# Fitting a minibinder to a CZB domain

A helical protein surface poses a mixed chemical problem. Its nonpolar and aromatic side chains lie among charged ones, so a binder must cover the former without stranding the latter away from water. The target here was a CZB domain-containing protein from an unclassified Sulfuricurvum, and the binder was a 93-residue helical miniprotein.

Target sequence: MFKSNAYKSIVNGEKETEFSDHHNCRLGQWYDGGVGHDRFGHLGSFKPMEKPHEVVHKMVHTNMVFIEGEDRSIEHQEEVLNNFKTMEDASHELFGLLDNLIKESEDDLMKRANLA

Starting binder sequence: NLISLAEEAKKEYKEGKKEWNKKVDKLLKKSSDDDDDDDDKKGKKKKFKKILKERAKRYKAELVYLELKLMIQAGNIPDSEVIEELIDLIKDF

Folding the sequences together gives this model.
């Protein structure tokens, strides 16, 4: 929804929602001190997730500046499209790290089972 | 079966991402080459909005792919409740 709302906001020329920073969204709360931190915080792919997650939020916020004023996003379309491309690359990196995190969690659980 | 659904969703995700990247790259190329053409500016405005609308619609297909992938991987983790929460968090993202 966060990414989809960002695209819709540019198309409609008005914010579809209030866009949080990466600490105050549901995923950020899960990461900072929620279940994600408690269960996965020790795994190698956990800490590297923060930067790409932050980049997604920052690129959305940067593009929301272009909603102000008529046709501002169209006049700056190269910058808007490049920022969304950067956002999508960061999102792809974040999801790749989530895949690694799950695999690392599986390996950790298998090691514990073998020690028991 | 879940594995067959995951492979179909993966194919749809890859095709959608490739198409969107191609359209974005075309727009970025034209923007650097074209100056002072009023008819071209009107065409660029239409293409710009079309690409963003298409991406907003296709985002759901990417979520389905990620959800299926995580569900398959979570089948090997005893604490599925944590993974189900992660899937829900990614759907909101």
């Amino acid at each position: 929804m966060f990414k989809s709302n960002a695209y819709k906001s540019i198309v409609n020329g008005e914010k579809e929602t209030e866009f949080s920073d990466h600490h105050n969204c549901r995923l950020g709360q899960w990461y900072d001190g929620g279940v994600g931190h408690d269960r996965f915080g020790h795994l190698g792919s956990f800490k590297p997730m923060e930067k790409p997650h932050e980049v997604v939020h920052k690129m959305v916020h940067t593009n929301m500046v272009f909603i102000e004023g008529e046709d501002r996003s169209i006049e700056h379309q190269e910058e808007v499209l490049n920022n969304f491309k950067t956002m999508e690359d960061a999102s792809h990196e974040l999801f790749g790290l989530l895949d690694n995190l799950i695999k690392e969690s599986e390996d950790d659980l298998m090691k514990r089972a073998n020690l028991a | 079966n879940l594995i067959s659904l995951a492979e179909e969703a993966k194919k749809e995700y890859k095709e959608g991402k490739k198409e969107w990247n191609k359209k974005v790259d075309k727009l970025l190329k034209k923007s650097s080459d074209d100056d002072d053409d009023d008819d071209d500016k009107k065409g660029k405005k239409k293409k710009f909005k079309k690409i963003l609308k298409e991406r907003a619609k296709r985002y759901k297909a990417e979520l389905v792919y990620l959800e299926l992938k995580l569900m398959i991987q979570a089948g090997n983790i005893p604490d599925s409740e944590v993974i189900e929460e992660l899937i829900d968090l990614i759907k909101d993202f």

All structures and effects on binding were computed, and none was measured. Each variant carried a mutation in the binder and was compared with the parent, the best design up to that point.

## 1. D79G

Think of D79G as a neutral mutation for predicted binding. Asp79, in the binder's loop before helix 3, had formed a salt bridge with target Arg39, whereas glycine made no steady contact. That ion pair apparently contributed little, perhaps because water competed for both charges.

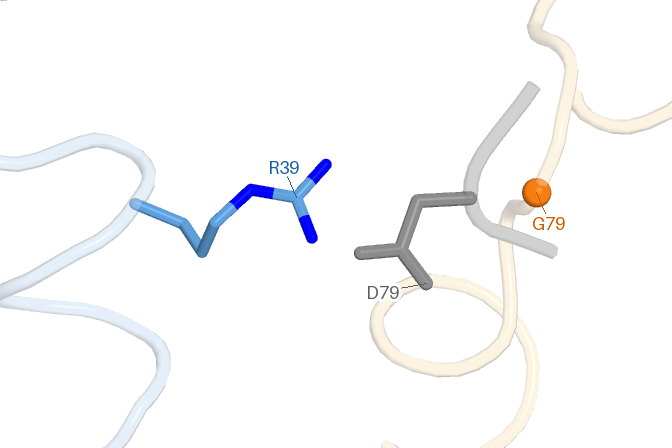
D79G beside target Arg39, with the old side chain gray, the new one orange and target residues blue. Each close-up shows one of several predicted models, with close polar atoms joined by dashes; a bond that most other predictions lack is treated as absent in the text.

## 2. P78S

Compared with the parent, P78S produced equivalent modelled binding. Serine gave up the contact between this loop proline and target Leu109, suggesting that this small nonpolar patch was dispensable.

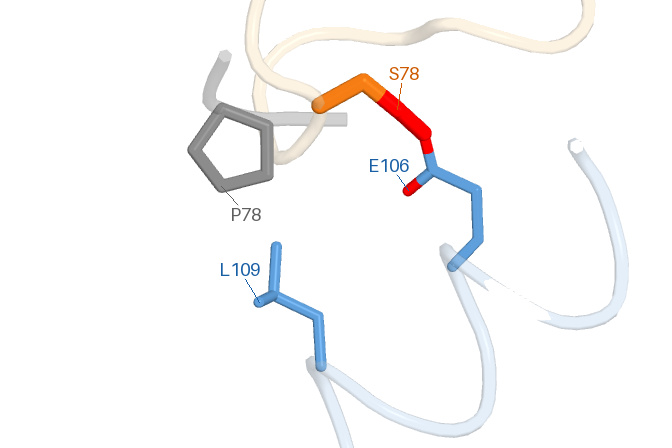
P78S with target Glu106 and Leu109.

## 3. S31T

For S31T, the computed consequence was no real difference. On binder helix 1, serine had grazed target Glu78, and threonine grazed target Gln77 instead. The added methyl group seemed to find little to cover.

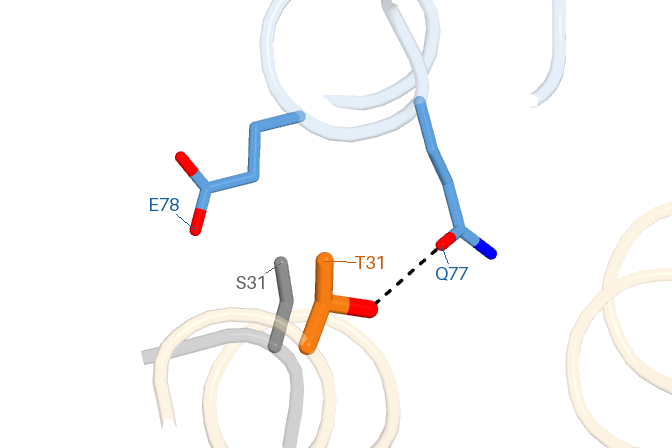
S31T with target Gln77 and Glu78.

## 4. D92N

D92N was predicted to leave complex formation essentially unaffected. Near the binder's C-terminus, Asp92 had made a salt bridge with target Arg26 and a backbone hydrogen bond with target Phe2. Uncharged asparagine only brushed these residues and target Met1, so neither bond appeared essential.

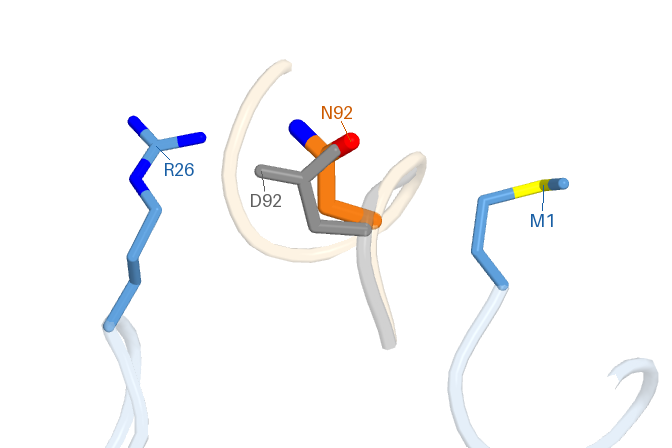
D92N with target Met1 and Arg26.

## 5. N76A

The N76A variant bound about equally well in the model. At the end of binder helix 2, alanine rested against target Glu106 as asparagine had, implying that the amide was unnecessary.

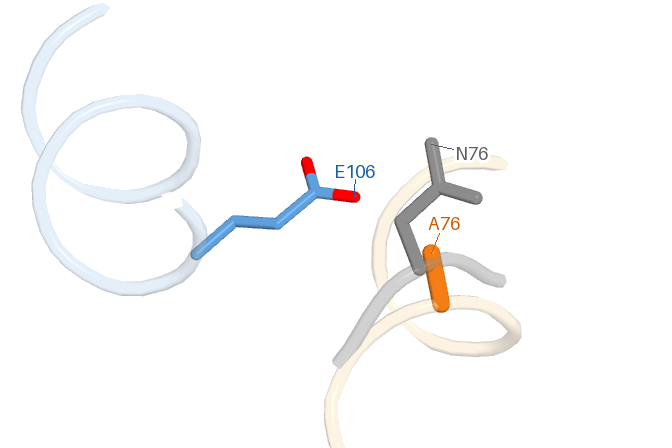
N76A with target Glu106.

## 6. I83T

With I83T, predicted affinity stayed put. Ile83, on binder helix 3, had leaned on target Ile102, while the smaller, more polar threonine had no lasting partner. Like the preceding mutations, it was not retained.

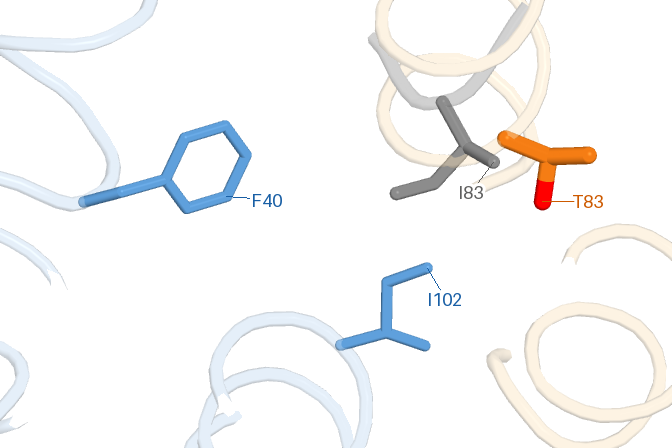
I83T with target Phe40 and Ile102.

## 7. L89A

L89A counted as an upgrade to predicted binding. Leucine on binder helix 3 had touched target Arg26, Leu27 and Trp30, and alanine kept the arginine and leucine contacts. Binder Val82 now reached Trp30, gaining both packing and a backbone hydrogen bond. Removing bulk may have let the helix settle more snugly against the target. This variant became the parent.

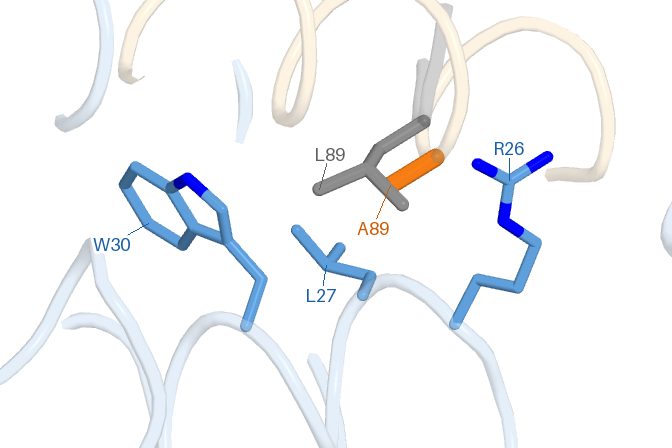
L89A with target Arg26, Leu27 and Trp30.

## 8. D25E

Against the new parent, D25E gave much the same computed binding. Asp25 on binder helix 1 had paired with target Lys85, but the longer glutamate held no steady contact despite its identical charge. This salt bridge, too, seemed expendable.

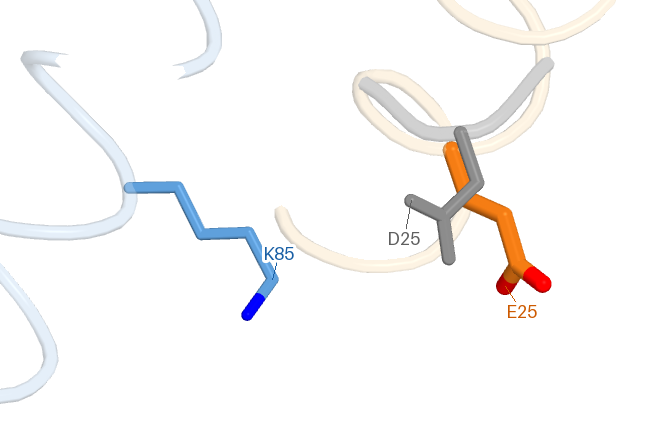
D25E with target Lys85.

## 9. I77H

The modelled consequence of I77H was a gain in binding. The binder's loop isoleucine had lain against target Glu106. Histidine preserved that contact and added a hydrogen bond to target Ser105, which a hydrocarbon side chain cannot make. Nearby, binder Glu81 gained a salt bridge with target Arg39. A polar ring plausibly suited this polar stretch better, and the mutation joined L89A in the parent.

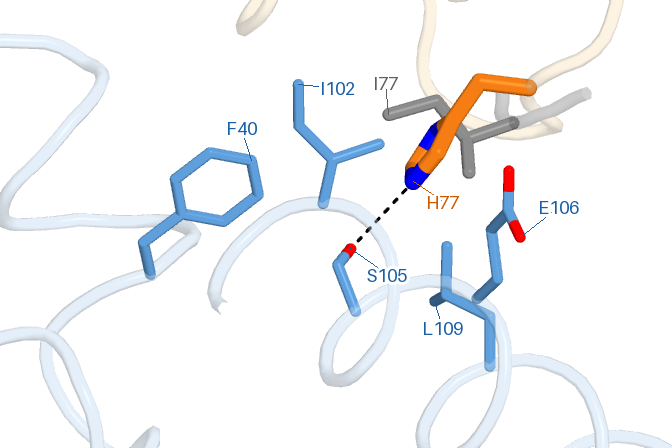
I77H with target Phe40, Ile102, Ser105, Glu106 and Leu109.

## 10. P78S

Tried again beside the new histidine, P78S left predicted complex formation about where it was. Serine only skimmed target Leu109, where proline had packed. In both backgrounds, then, the proline ring seemed optional.

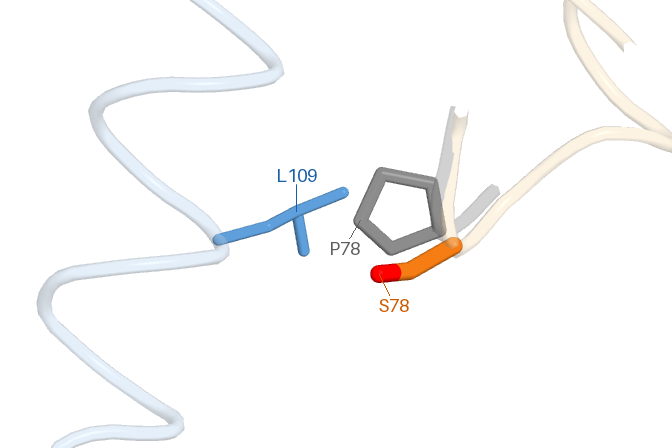
P78S with target Leu109.

## 11. W20F

The W20F variant was predicted to bind better. Tryptophan on binder helix 1 had sat against target Tyr7, Phe84 and Glu88. Phenylalanine kept these neighbours and added target Lys85. Further along the interface, binder Tyr13 gained a hydrogen bond to target Ser91 and packing against target His92 and Phe95. The smaller ring may have preserved the aromatic cluster while allowing the helix to seat better. W20F was carried forward.

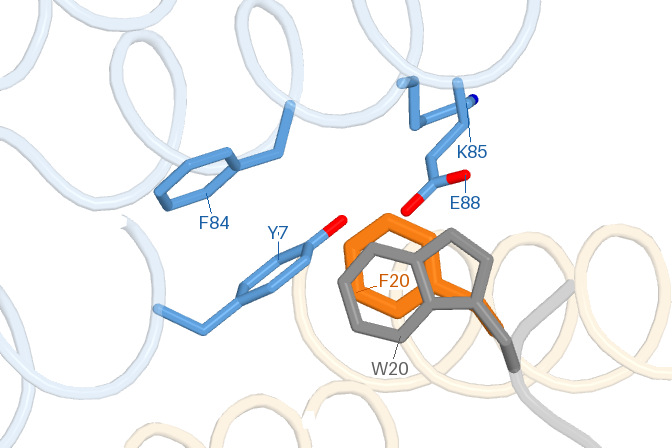
W20F with target Tyr7, Phe84, Lys85 and Glu88.

## 12. K45N

With K45N, computed affinity held roughly steady. On binder helix 2, asparagine maintained contact with target Ile74 but exchanged lysine's salt bridge to target Asp71 for a hydrogen bond to target Gln77. Binder Lys49 took over the pairing with Asp71, which may have compensated. The parent remained unchanged.

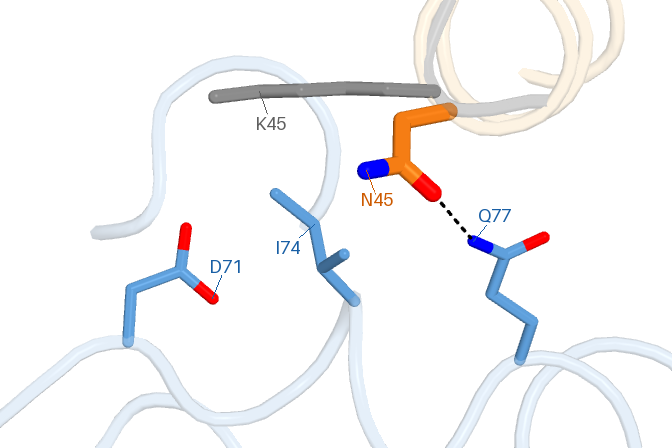
K45N with target Asp71, Ile74 and Gln77.

## 13. D79E

D79E amounted to a downgrade in predicted binding. Glutamate kept the salt bridge to target Arg39 and added packing against that residue and target Phe40 and Leu109. Far away, binder Tyr13 lost its hold on target Ser91 and Phe95. Since glycine had been tolerated here earlier, the trouble may have been a longer charged side chain pressed against nonpolar neighbours. Extra contact did not guarantee a better design.

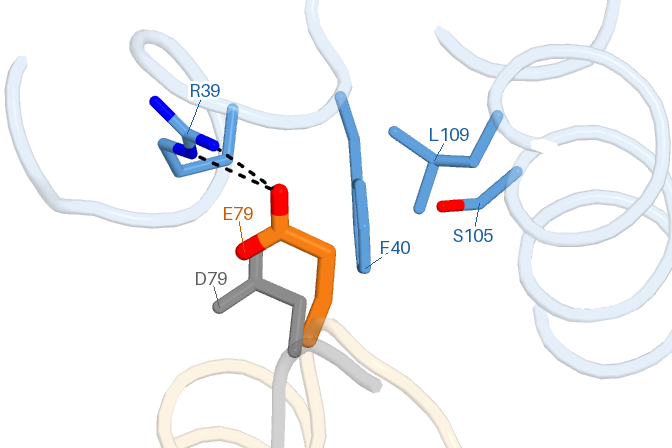
D79E with target Arg39, Phe40, Ser105 and Leu109.

## 14. K17R

Relative to the parent, K17R yielded similar modelled binding. Like lysine, arginine on binder helix 1 formed a salt bridge with target Asp89 and lay against target Glu88 and His92. Either cation seemed adequate for this acidic patch, and lysine stayed.

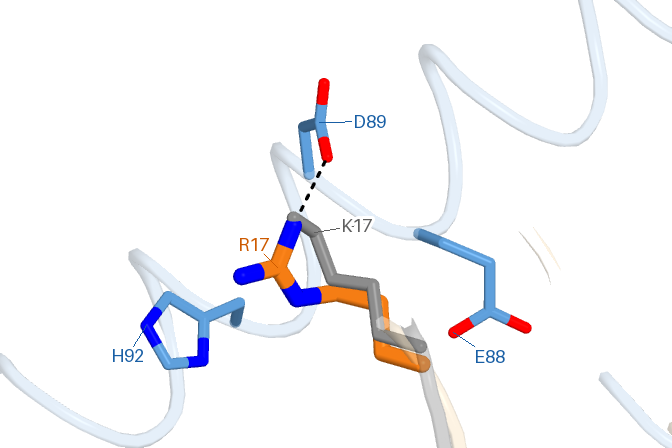
K17R with target Glu88, Asp89 and His92.

## 15. V24K

For V24K, the computed consequence was a large loss of binding. On binder helix 1, lysine touched the same target residues as valine, Leu81 and Lys85, but brought a positive charge to a nonpolar surface beside another cation. Poor solvation and repulsion were plausible causes. Binder Tyr13 also lost its packing on the target, and the variant was discarded.

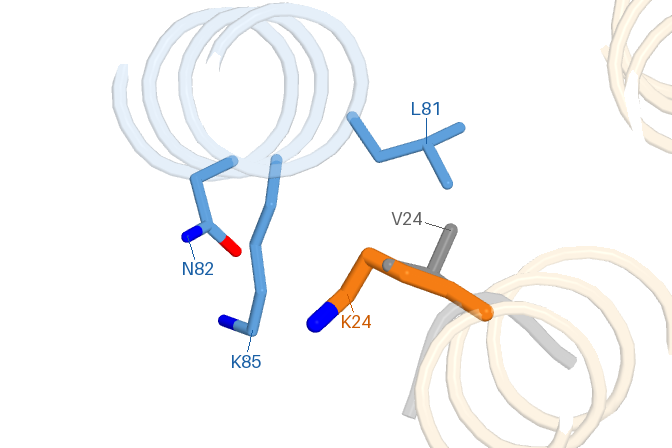
V24K with target Leu81, Asn82 and Lys85.

## 16. L70A

L70A was predicted to disfavor complex formation. Leucine and alanine on binder helix 2 each made only glancing contact with target Ile102, so direct contacts did not explain the result. Leucine may have supported the binder's own helix packing, and it was kept.

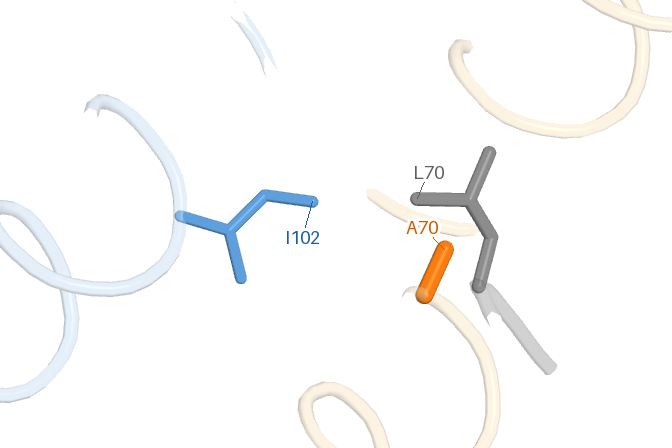
L70A with target Ile102.

## 17. L28K

The L28K variant bound worse in the model. Leucine on binder helix 1 had covered target Glu78 and Leu81. Lysine stayed against Glu78 and hydrogen-bonded to target Asn82, but left Leu81. The new polar bond apparently could not repay the lost hydrophobic packing, so the parent stood.

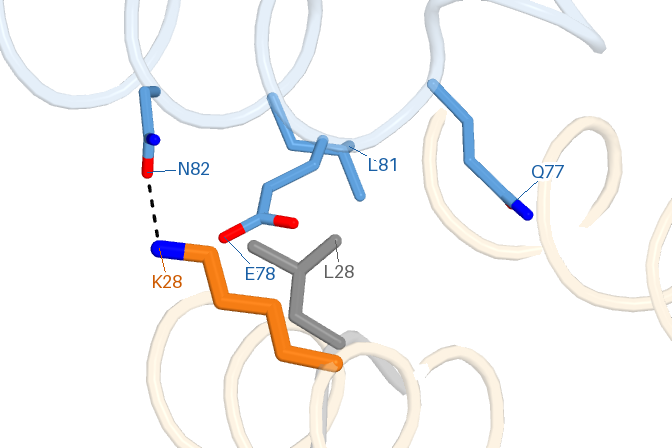
L28K with target Gln77, Glu78, Leu81 and Asn82.

## 18. K53E

With K53E, predicted affinity decreased. Both side chains on binder helix 2 rested on target Val11, leaving no clear local explanation, although lysine's longer hydrocarbon stem may have suited valine better. Binder Tyr13 again lost target Ser91 and Phe95, as it had in every weaker variant, so that shift was not specific to this mutation. Lysine was retained.

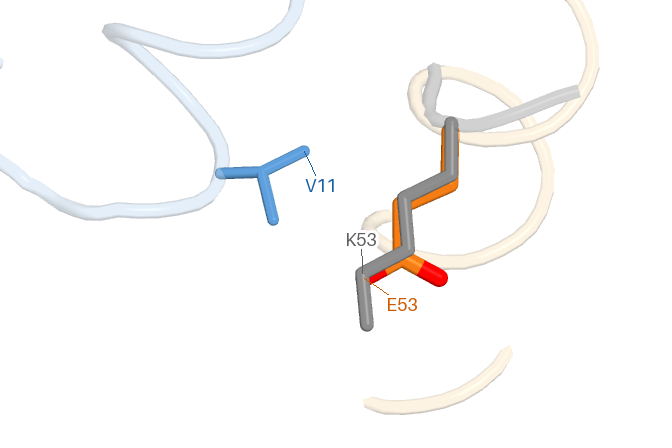
K53E with target Val11.

## The resulting design

The best design was L89A+I77H+W20F. It was predicted to bind far better than the starting binder, with a confidently modelled interface.

Final binder sequence: NLISLAEEAKKEYKEGKKEFNKKVDKLLKKSSDDDDDDDDKKGKKKKFKKILKERAKRYKAELVYLELKLMIQAGNHPDSEVIEELIDAIKDF

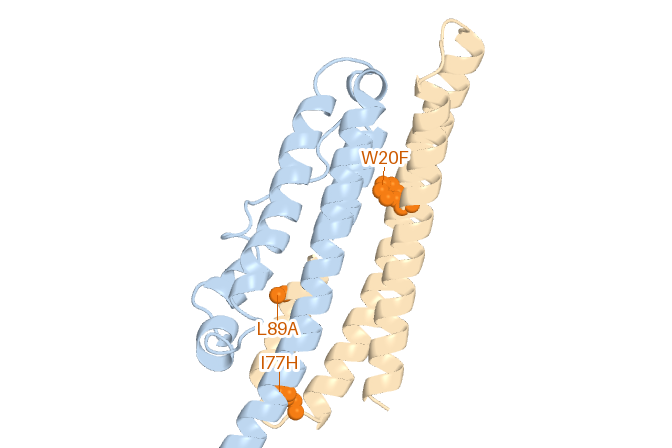
The final complex, with the target pale blue, the binder pale orange and side chains differing from the start as orange spheres.

## What the target wants from a binder

The predictions favored well-fitted nonpolar side chains on binder helix 1: phenylalanine rather than tryptophan at position 20, against target Tyr7 and Phe84, and Val24 and Leu28 over target Leu81. On helix 3 they favored a small residue, Ala89, beside target Arg26 and Leu27. In the loop they favored His77, able to hydrogen-bond to target Ser105.

Other binder residues made extensive modelled contacts but were never mutated, so their preferences remained untested. Phe48 and Leu52 covered the patch around target Ile10, Val82 and Leu86 met target Trp30, Tyr13 reached target Ser91 and Phe95, and Phe93 nestled among target Leu27, Val56, Leu94 and Phe95.

The salt bridges from binder positions 25, 45, 79 and 92 each appeared individually dispensable. The predictions argued against lysine at binder position 28 and especially 24, glutamate at 53 or 79, and trimming Leu70 to alanine. Overall, they favored side chains sized to fit, with charge kept off the nonpolar surface around target Leu81.